Client: The site on the putative HTH-type transcriptional regulator YtcD mixes greasy helix surfaces with serines and charged side chains. How does a minibinder cover the nonpolar parts without stranding polar groups away from water?

The target sequence is: MTDDLSAWSRAQIAEIVSDDMVENCPVRDVLNQVAGKWSTLLLMALSSGPMRFAELKRMTPDISQRMLTKTLRDLNRDGYITRTVFPTKPPKVVYDLTATGRSFLEPFSLLVAWAKDNHRQIRDARIEFDRAESDMVS

The starting binder is: SPSFPPLPAATYKRLIRILEALQDVLAPLIRYAKESGDTDSYNTYKQMYAIAGAIIKNLKVKLAAVEAQ

Modelled complex:
């Protein structure tokens, strides 16, 4: 939004609101999915190439098998990874990034860089807030 | 078993840098969580740090194989 809501600006806002691409964009859902606790790390693991479940589990020793399975299912359902069953004996299940899943890596790297540059300032602000709040409660 | 082609060396290097930067962010978060007694965050950040390390190790093996040829 501009800080000038003249008739021209109101017309531009109405055009944005009426855009079907904007109405159909699940940006909030995308941000929630990639911000998931383990989702990002599983995408990074698969960025080096396809992996089987056992390989992913070895890289995630303290994630329960149930949670790992659920996270992979969710990523597959949303189109970030594929799950392929190869007809070997025994059958081989392989996970791999889709083009959509691979495209996440660049915006993620920008977010990490921002966090690296700003984490101290955020910590300092939290400490100051908590100090001020504690003084008012005591 | 189907084989998958290796990625360019530059791609592996970029992925390693991203994960190393992530570990650089996680390290102070681990310390802050431990100092504040936030056991749940502390355990989560340690797990993420360890997982990132395992991925980096795997990427370095793949990078070394590509650079050898």
């Amino acid at each position: 939004m501009t800080d000038d809501l003249s008739a021209w600006s109101r017309a531009q806002i109405a055009e944005i609101v009426s855009d079907d691409m904007v109405e159909n964009c699940p940006v909030r859902d995308v941000l929630n999915q990639v911000a998931g606790k383990w989702s990002t790390l599983l995408l990074m693991a698969l960025s080096s190439g396809p992996m089987r479940f056992a390989e992913l589990k070895r890289m995630t020793p303290d994630i329960s098998q149930r949670m790992l399975t659920k996270t992979l299912r969710d990523l597959n359902r949303d189109g970030y990874i594929t799950r392929t069953v190869f007809p070997t004996k025994p059958p081989k299940v392989v996970y791999d990034l889709t083009a959509t899943g691979r495209s996440f890596l660049e915006p993620f790297s920008l977010l990490v860089a921002w966090a690296k540059d700003n984490h101290r300032q955020i910590r300092d602000a939290r400490i100051e807030f908590d100090r001020a709040e504690s003084d008012m409660v005591s | 078993s189907p084989s998958f082609p290796p990625l360019p060396a530059a791609t592996y290097k970029r992925l390693i840098r991203i994960l190393e930067a992530l570990q650089d962010v996680l390290a102070p978060l681990i310390r802050y969580a431990k100092e504040s007694g936030d056991t749940d965050s502390y355990n989560t950040y340690k797990q993420m740090y360890a997982i990132a390390g395992a991925i980096i190790k795997n990427l370095k093996v793949k990078l070394a194989a590509v650079e050898a040829q």

Consultant: It starts with two helices and an N-terminal loop against that surface. The structures and binding effects here are all model predictions, so experiments might disagree. Each candidate is compared with the parent sequence, meaning the best design up to that point.

Client: What does the mutation Ile55Phe do in the binder's second helix?

Consultant: It ranks about level, so isoleucine stays. The ring keeps the target's Ala45 and Met59 but exchanges Met44 for Leu41 and Thr60, apparently an even trade of nonpolar contact.

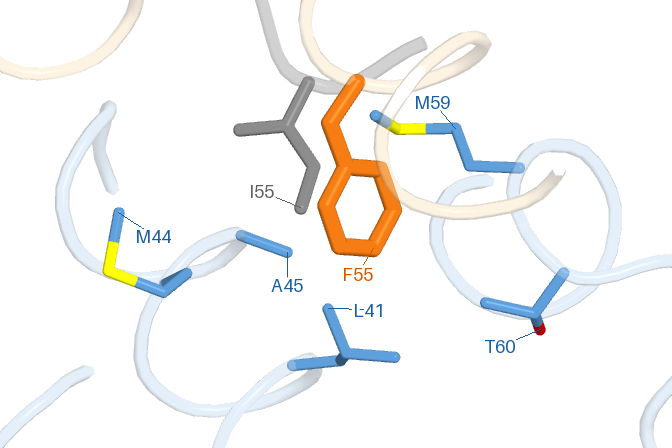
Ile55Phe with target Leu41, Met44, Ala45, Met59 and Thr60, showing the old side chain in gray, the new in orange and target residues in blue. The close-ups each come from a single predicted structure, whose polar contacts are dashed; only those that persist from model to model count as bonds in the text.

Client: And Leu7Thr, in the loop?

Consultant: Predicted affinity is essentially unchanged, and leucine stays. Threonine gives up the contact with target Ser48, and binder Phe4 loses target Pro50, suggesting that neither contact counts for much in this pose.

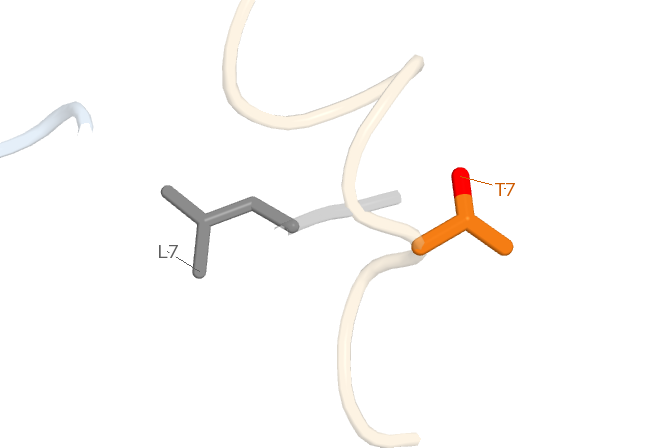
Leu7Thr, with the old binder laid onto the new pose and no target residue near enough to draw.

Client: What about Leu19His, in the first helix?

Consultant: This is a better predicted binder and becomes the parent sequence. Leucine lies against target Met44, whereas histidine hydrogen-bonds to Ser47. The binder also shifts: its Phe4 gains target Phe86 and Asp96, and its Leu7 meets target Arg102, while its Leu15 leaves Ser47 and its Ile18 leaves Met44 and Phe108. The benefit could come from pairing with the serine hydroxyl, from the new seating, or both.

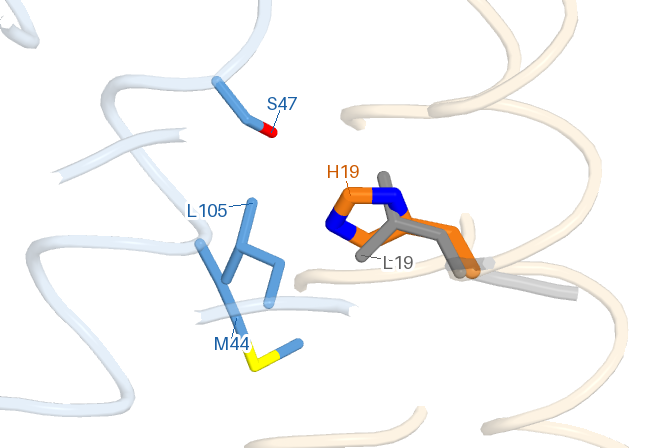
Leu19His with target Met44, Ser47 and Leu105, the old binder laid onto the new pose.

Client: How does Ile51Glu fare in the second helix?

Consultant: It ranks far lower and is dropped. Isoleucine rests against target Leu41 and Met44, while the glutamate candidate cannot be placed reliably. Burying a carboxylate among greasy side chains is probably too costly.

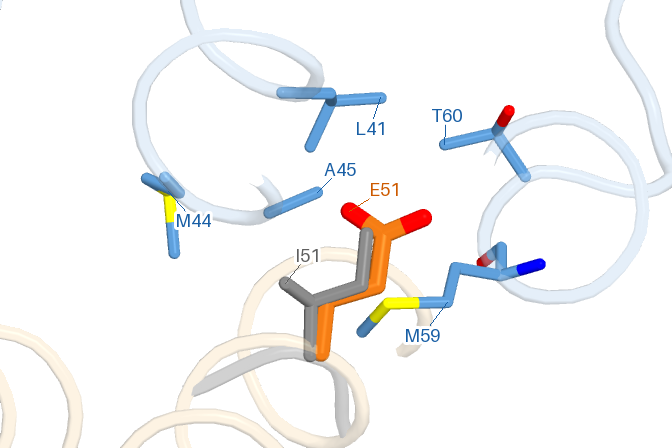
Ile51Glu laid onto the earlier pose, with target Leu41, Met44, Ala45, Met59 and Thr60.

Client: And Ile55His?

Consultant: Predicted affinity is far lower, so isoleucine remains. Its contacts with target Ala45, Ser48 and Met59 give way to an uncertain binding arrangement. Since phenylalanine is tolerated, albeit in the earlier pose, polarity seems a likelier cause than ring size.

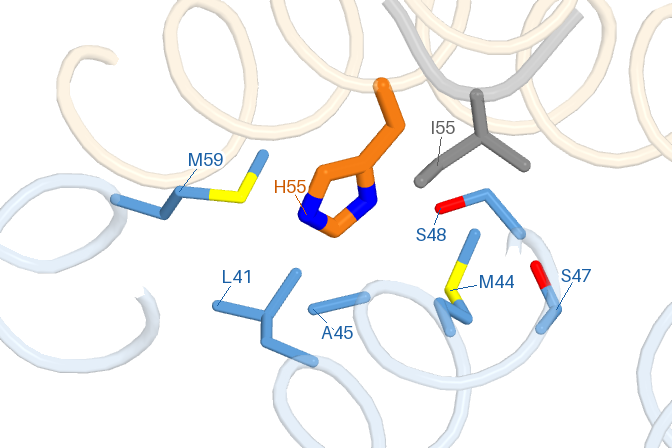
Ile55His with target Leu41, Met44, Ala45, Ser47, Ser48 and Met59.

Client: Back in the loop, what does Leu7Trp do?

Consultant: It gives a much poorer predicted binder and is set aside. Leucine now lies along target Arg102, and with tryptophan no dependable complex emerges. The indole may be too bulky, a problem the smaller threonine would not pose.

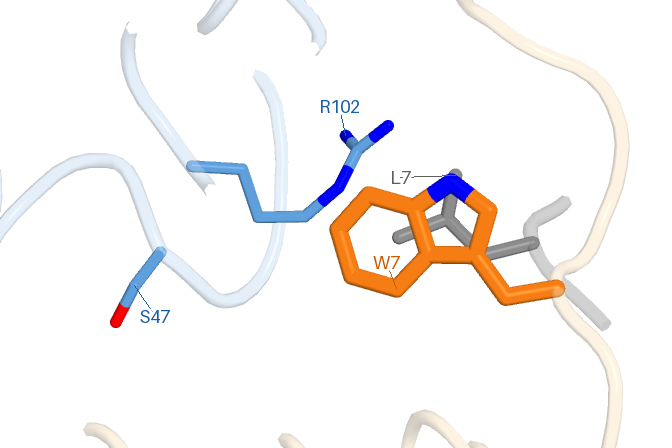
Leu7Trp with target Ser47 and Arg102.

Client: Suppose Val25Leu and Ile51Val come together, one in each helix?

Consultant: The predicted effect is strongly negative, and neither is kept. In the parent sequence, Val25 meets target Val112, Ala113 and Lys116, and Ile51 meets target Leu41 and Met44. The candidate's placement is unresolved. Crowding at 25 or lost nonpolar contact at 51 could be responsible, but the two cannot be separated.

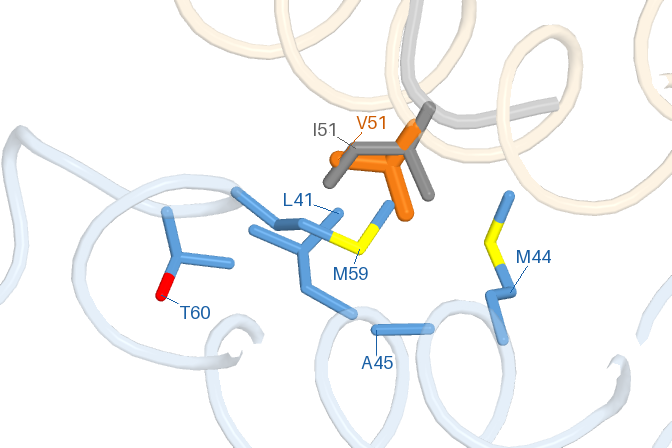
Ile51Val laid onto the earlier pose, with target Leu41, Met44, Ala45, Met59 and Thr60.

Client: What about Phe4Lys, in the loop?

Consultant: It ranks far lower, so phenylalanine stays. The ring sits among target Pro50, Phe86, Val94 and Asp96, whereas lysine leaves the binder without a trustworthy position. A flexible, charged chain presumably cannot replace that broad nonpolar face, even with an aspartate nearby.

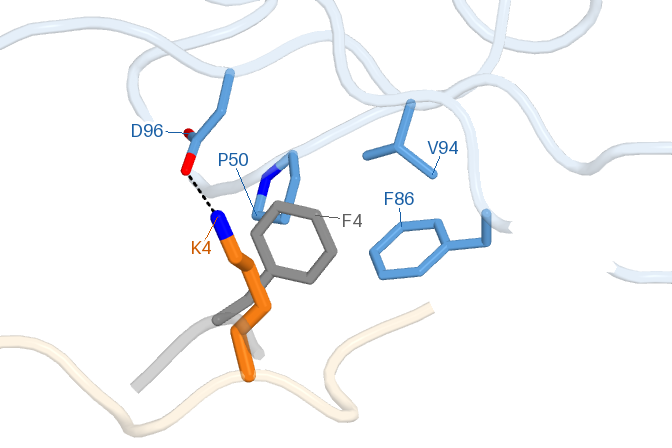
Phe4Lys with target Pro50, Phe86, Val94 and Asp96.

Client: And Thr11Glu, in the first helix?

Consultant: Predicted affinity is higher, and the mutation is carried forward. Threonine only grazes target Arg102, while the longer, negatively charged glutamate forms a salt bridge with it, which probably explains the gain. Binder Leu29 also picks up target His119.

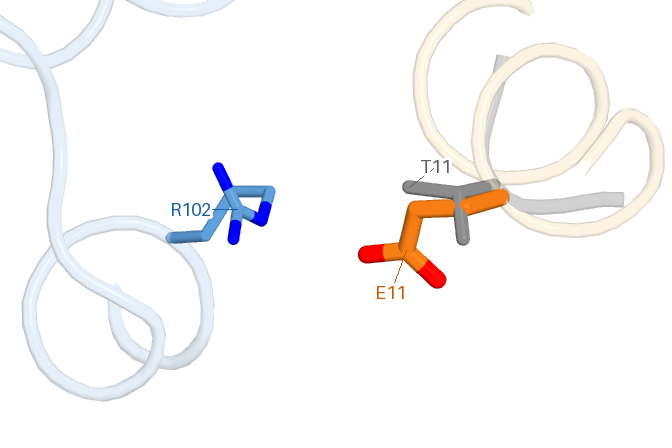
Thr11Glu with target Arg102.

Client: Further along that helix, how does Val25Ser do?

Consultant: It is a far better predicted binder and becomes the parent sequence. Serine keeps valine's contacts with target Val112 and Lys116, though not Ala113 in this candidate, and binder Leu29 gains target Ala115. A smaller side chain may let the helix settle more comfortably, but no new hydrogen bond appears, and the contacts do not fully explain so large an effect.

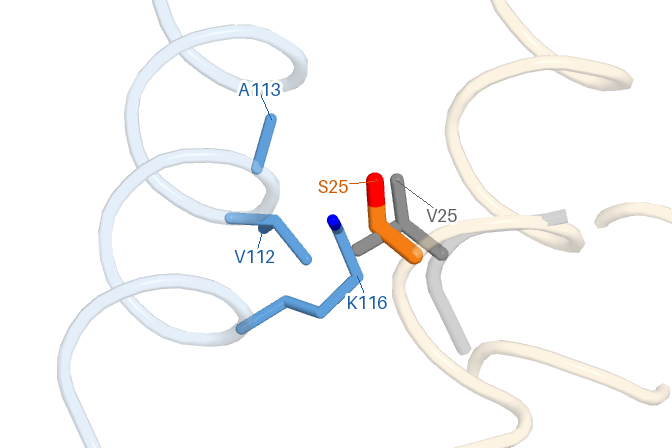
Val25Ser with target Val112, Ala113 and Lys116.

Client: What comes of Ser36Glu in the first helix with Ile55Met in the second?

Consultant: The pair ranks higher, and both are kept. Serine has no lasting partner, whereas glutamate hydrogen-bonds to target His119 and forms a salt bridge with Arg123. Methionine touches the same target residues as isoleucine now does: Met44, Ala45, Ser48 and Met59. Binder Ile51 gains target Ala45 and Met59, while binder Leu29 loses His119. Either charge pairing or a more adaptable nonpolar fit could help, so neither mutation gets sole credit.

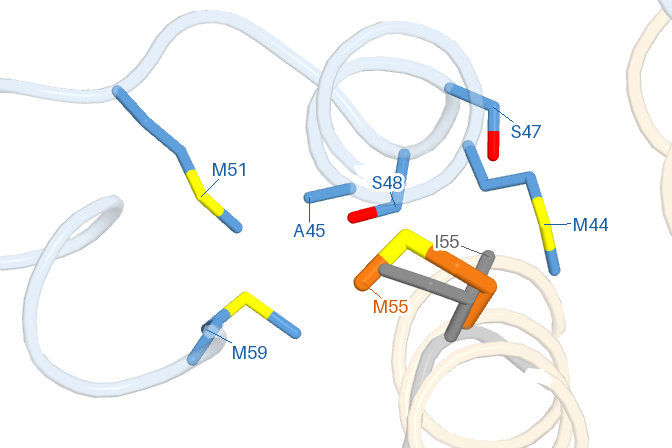
Ile55Met with target Met44, Ala45, Ser47, Ser48, Met51 and Met59.

Client: And Gln47Met, in the second helix?

Consultant: The predicted effect is neutral, so glutamine remains. Both residues touch target Leu41. Methionine replaces the hydrogen bond to target Asp62 with simple contact and adds Trp38, perhaps offsetting a polar loss with a nonpolar gain.

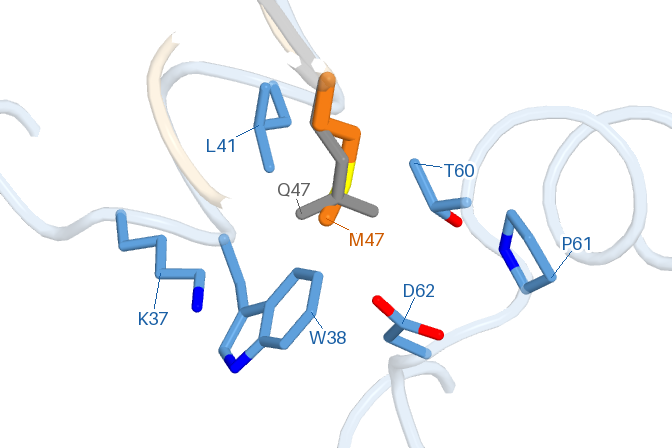
Gln47Met with nearby target residues, including Trp38, Leu41 and Asp62.

Client: What does Met55Tyr do?

Consultant: Predicted affinity is much lower, and methionine stays. Tyrosine retains methionine's partners, adds target Met51 and hydrogen-bonds to the backbone of Ala45. Elsewhere, binder Leu29 regains target His119, but binder Glu11 loses its salt bridge and Glu36 its hydrogen bond. Taken with histidine and phenylalanine, this suggests that rings bearing polar groups fit poorly here, even when they add contacts.

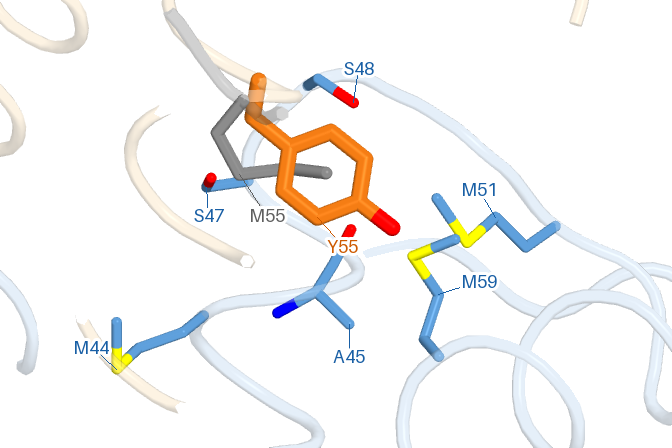
Met55Tyr with target Met44, Ala45, Ser47, Ser48, Met51 and Met59.

Client: How about Lys62Ser, further along the second helix?

Consultant: It ranks about the same and is not adopted. Either side chain only brushes target Ser48, so there seems little to lose or gain.

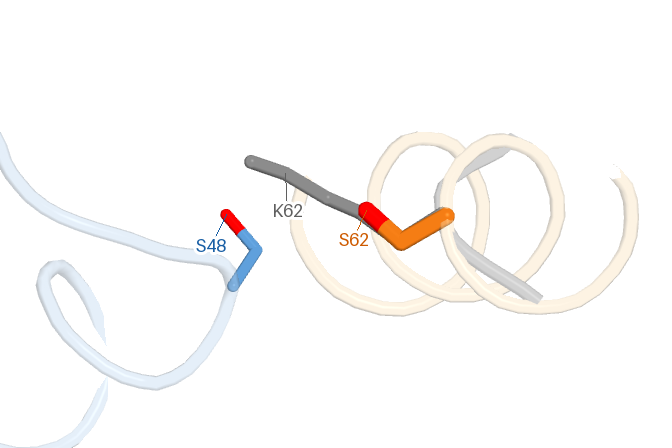
Lys62Ser with target Ser48.

Client: And Ile18Met with Leu22Ala, both in the first helix?

Consultant: That candidate is a far poorer predicted binder, so the parent sequence stands. Methionine keeps isoleucine's contacts with target Leu105 and Glu106. Leucine covers target Phe108, Ser109 and Val112, but alanine scarcely reaches the latter two and loses Phe108. Binder Glu36 also loses its hydrogen bond, although Leu29 and Tyr32 gain target His119 and Arg120, respectively. A gap at 22 is a plausible cause, but neither mutation appears alone.

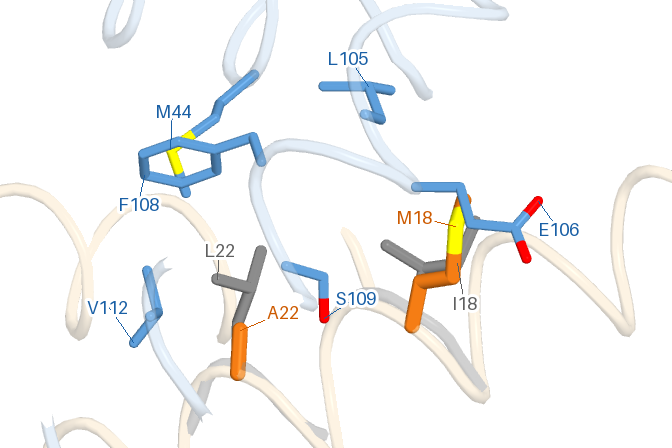
Ile18Met and Leu22Ala with target Met44, Leu105, Glu106, Phe108, Ser109 and Val112.

Client: What about Arg17Ser, in the same helix?

Consultant: Predicted affinity holds steady, and arginine stays. Neither residue consistently touches the target, which probably explains the indifference.

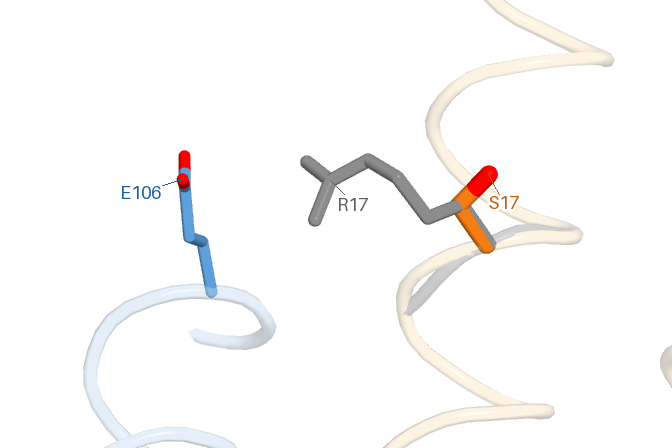
Arg17Ser with target Glu106.

Client: How does Pro2Ile fare in the loop?

Consultant: It is a comparable predicted binder and is not kept. Unlike proline, isoleucine reaches the target, at the strand residues Thr84 and Phe86. However, the salt bridge from binder Glu11 to target Arg102 disappears, and the changes may cancel.

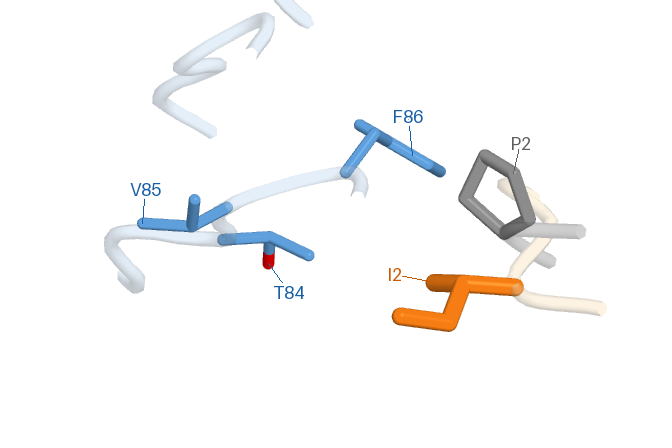
Pro2Ile with target Thr84, Val85 and Phe86.

Client: And Leu15Thr, in the first helix?

Consultant: The ranking hardly moves, so leucine remains. It leans on target Arg102, whereas threonine only skims Ser47, Arg102 and Leu105. Binder Glu11 loses its salt bridge too, and the contacts do not explain why these losses cost so little.

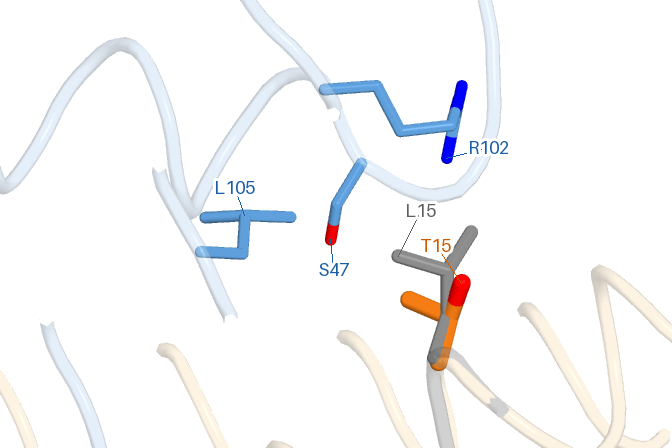
Leu15Thr with target Ser47, Arg102 and Leu105.

Client: Which design ranks highest overall?

Consultant: The one carrying Thr11Glu, Leu19His, Val25Ser, Ser36Glu and Ile55Met. It is a far better predicted binder than the start, with a confidently modelled interface.

Its sequence is: SPSFPPLPAAEYKRLIRIHEALQDSLAPLIRYAKEEGDTDSYNTYKQMYAIAGAMIKNLKVKLAAVEAQ

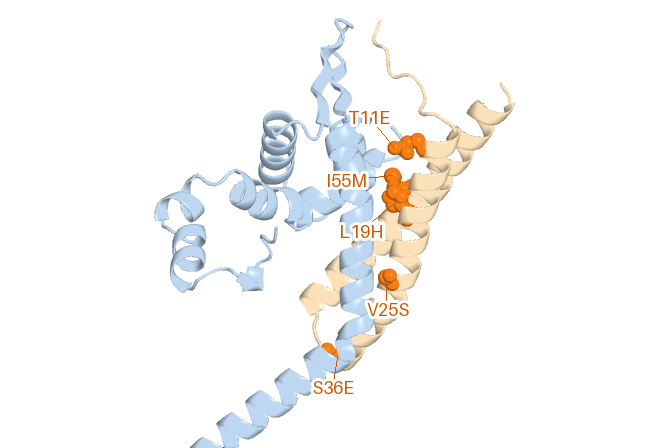
The whole final complex, with the target pale blue, the binder pale orange and side chains that differ from the start as orange spheres.

Client: So what does this target want from a binder?

Consultant: The predictions favor a nonpolar center. Binder Met48, Ile51 and Met55 together cover target Leu41, Met44, Ala45 and Met59, binder Leu22 covers target Phe108 and Val112, and the loop's aromatic Phe4 sits by target Pro50, Phe86 and Val94.

Around that center, they favor a small serine at binder position 25 and matched polar partners: histidine at 19 for target Ser47, glutamate at 11 for target Arg102, and glutamate at 36 for target His119 and Arg123. The evidence for binder Leu22, Glu36 and the choice of Met55 over isoleucine comes from paired mutations, and that for Met48 from contacts alone.

Binder positions 2, 15, 17, 47 and 62 tolerate the substitutions considered. The predictions argue against lysine at 4, glutamate at 51, tryptophan at 7 and polar rings at 55. More tentatively, they also argue against enlarging 25 or trimming the nonpolar side chains at 22 and 51.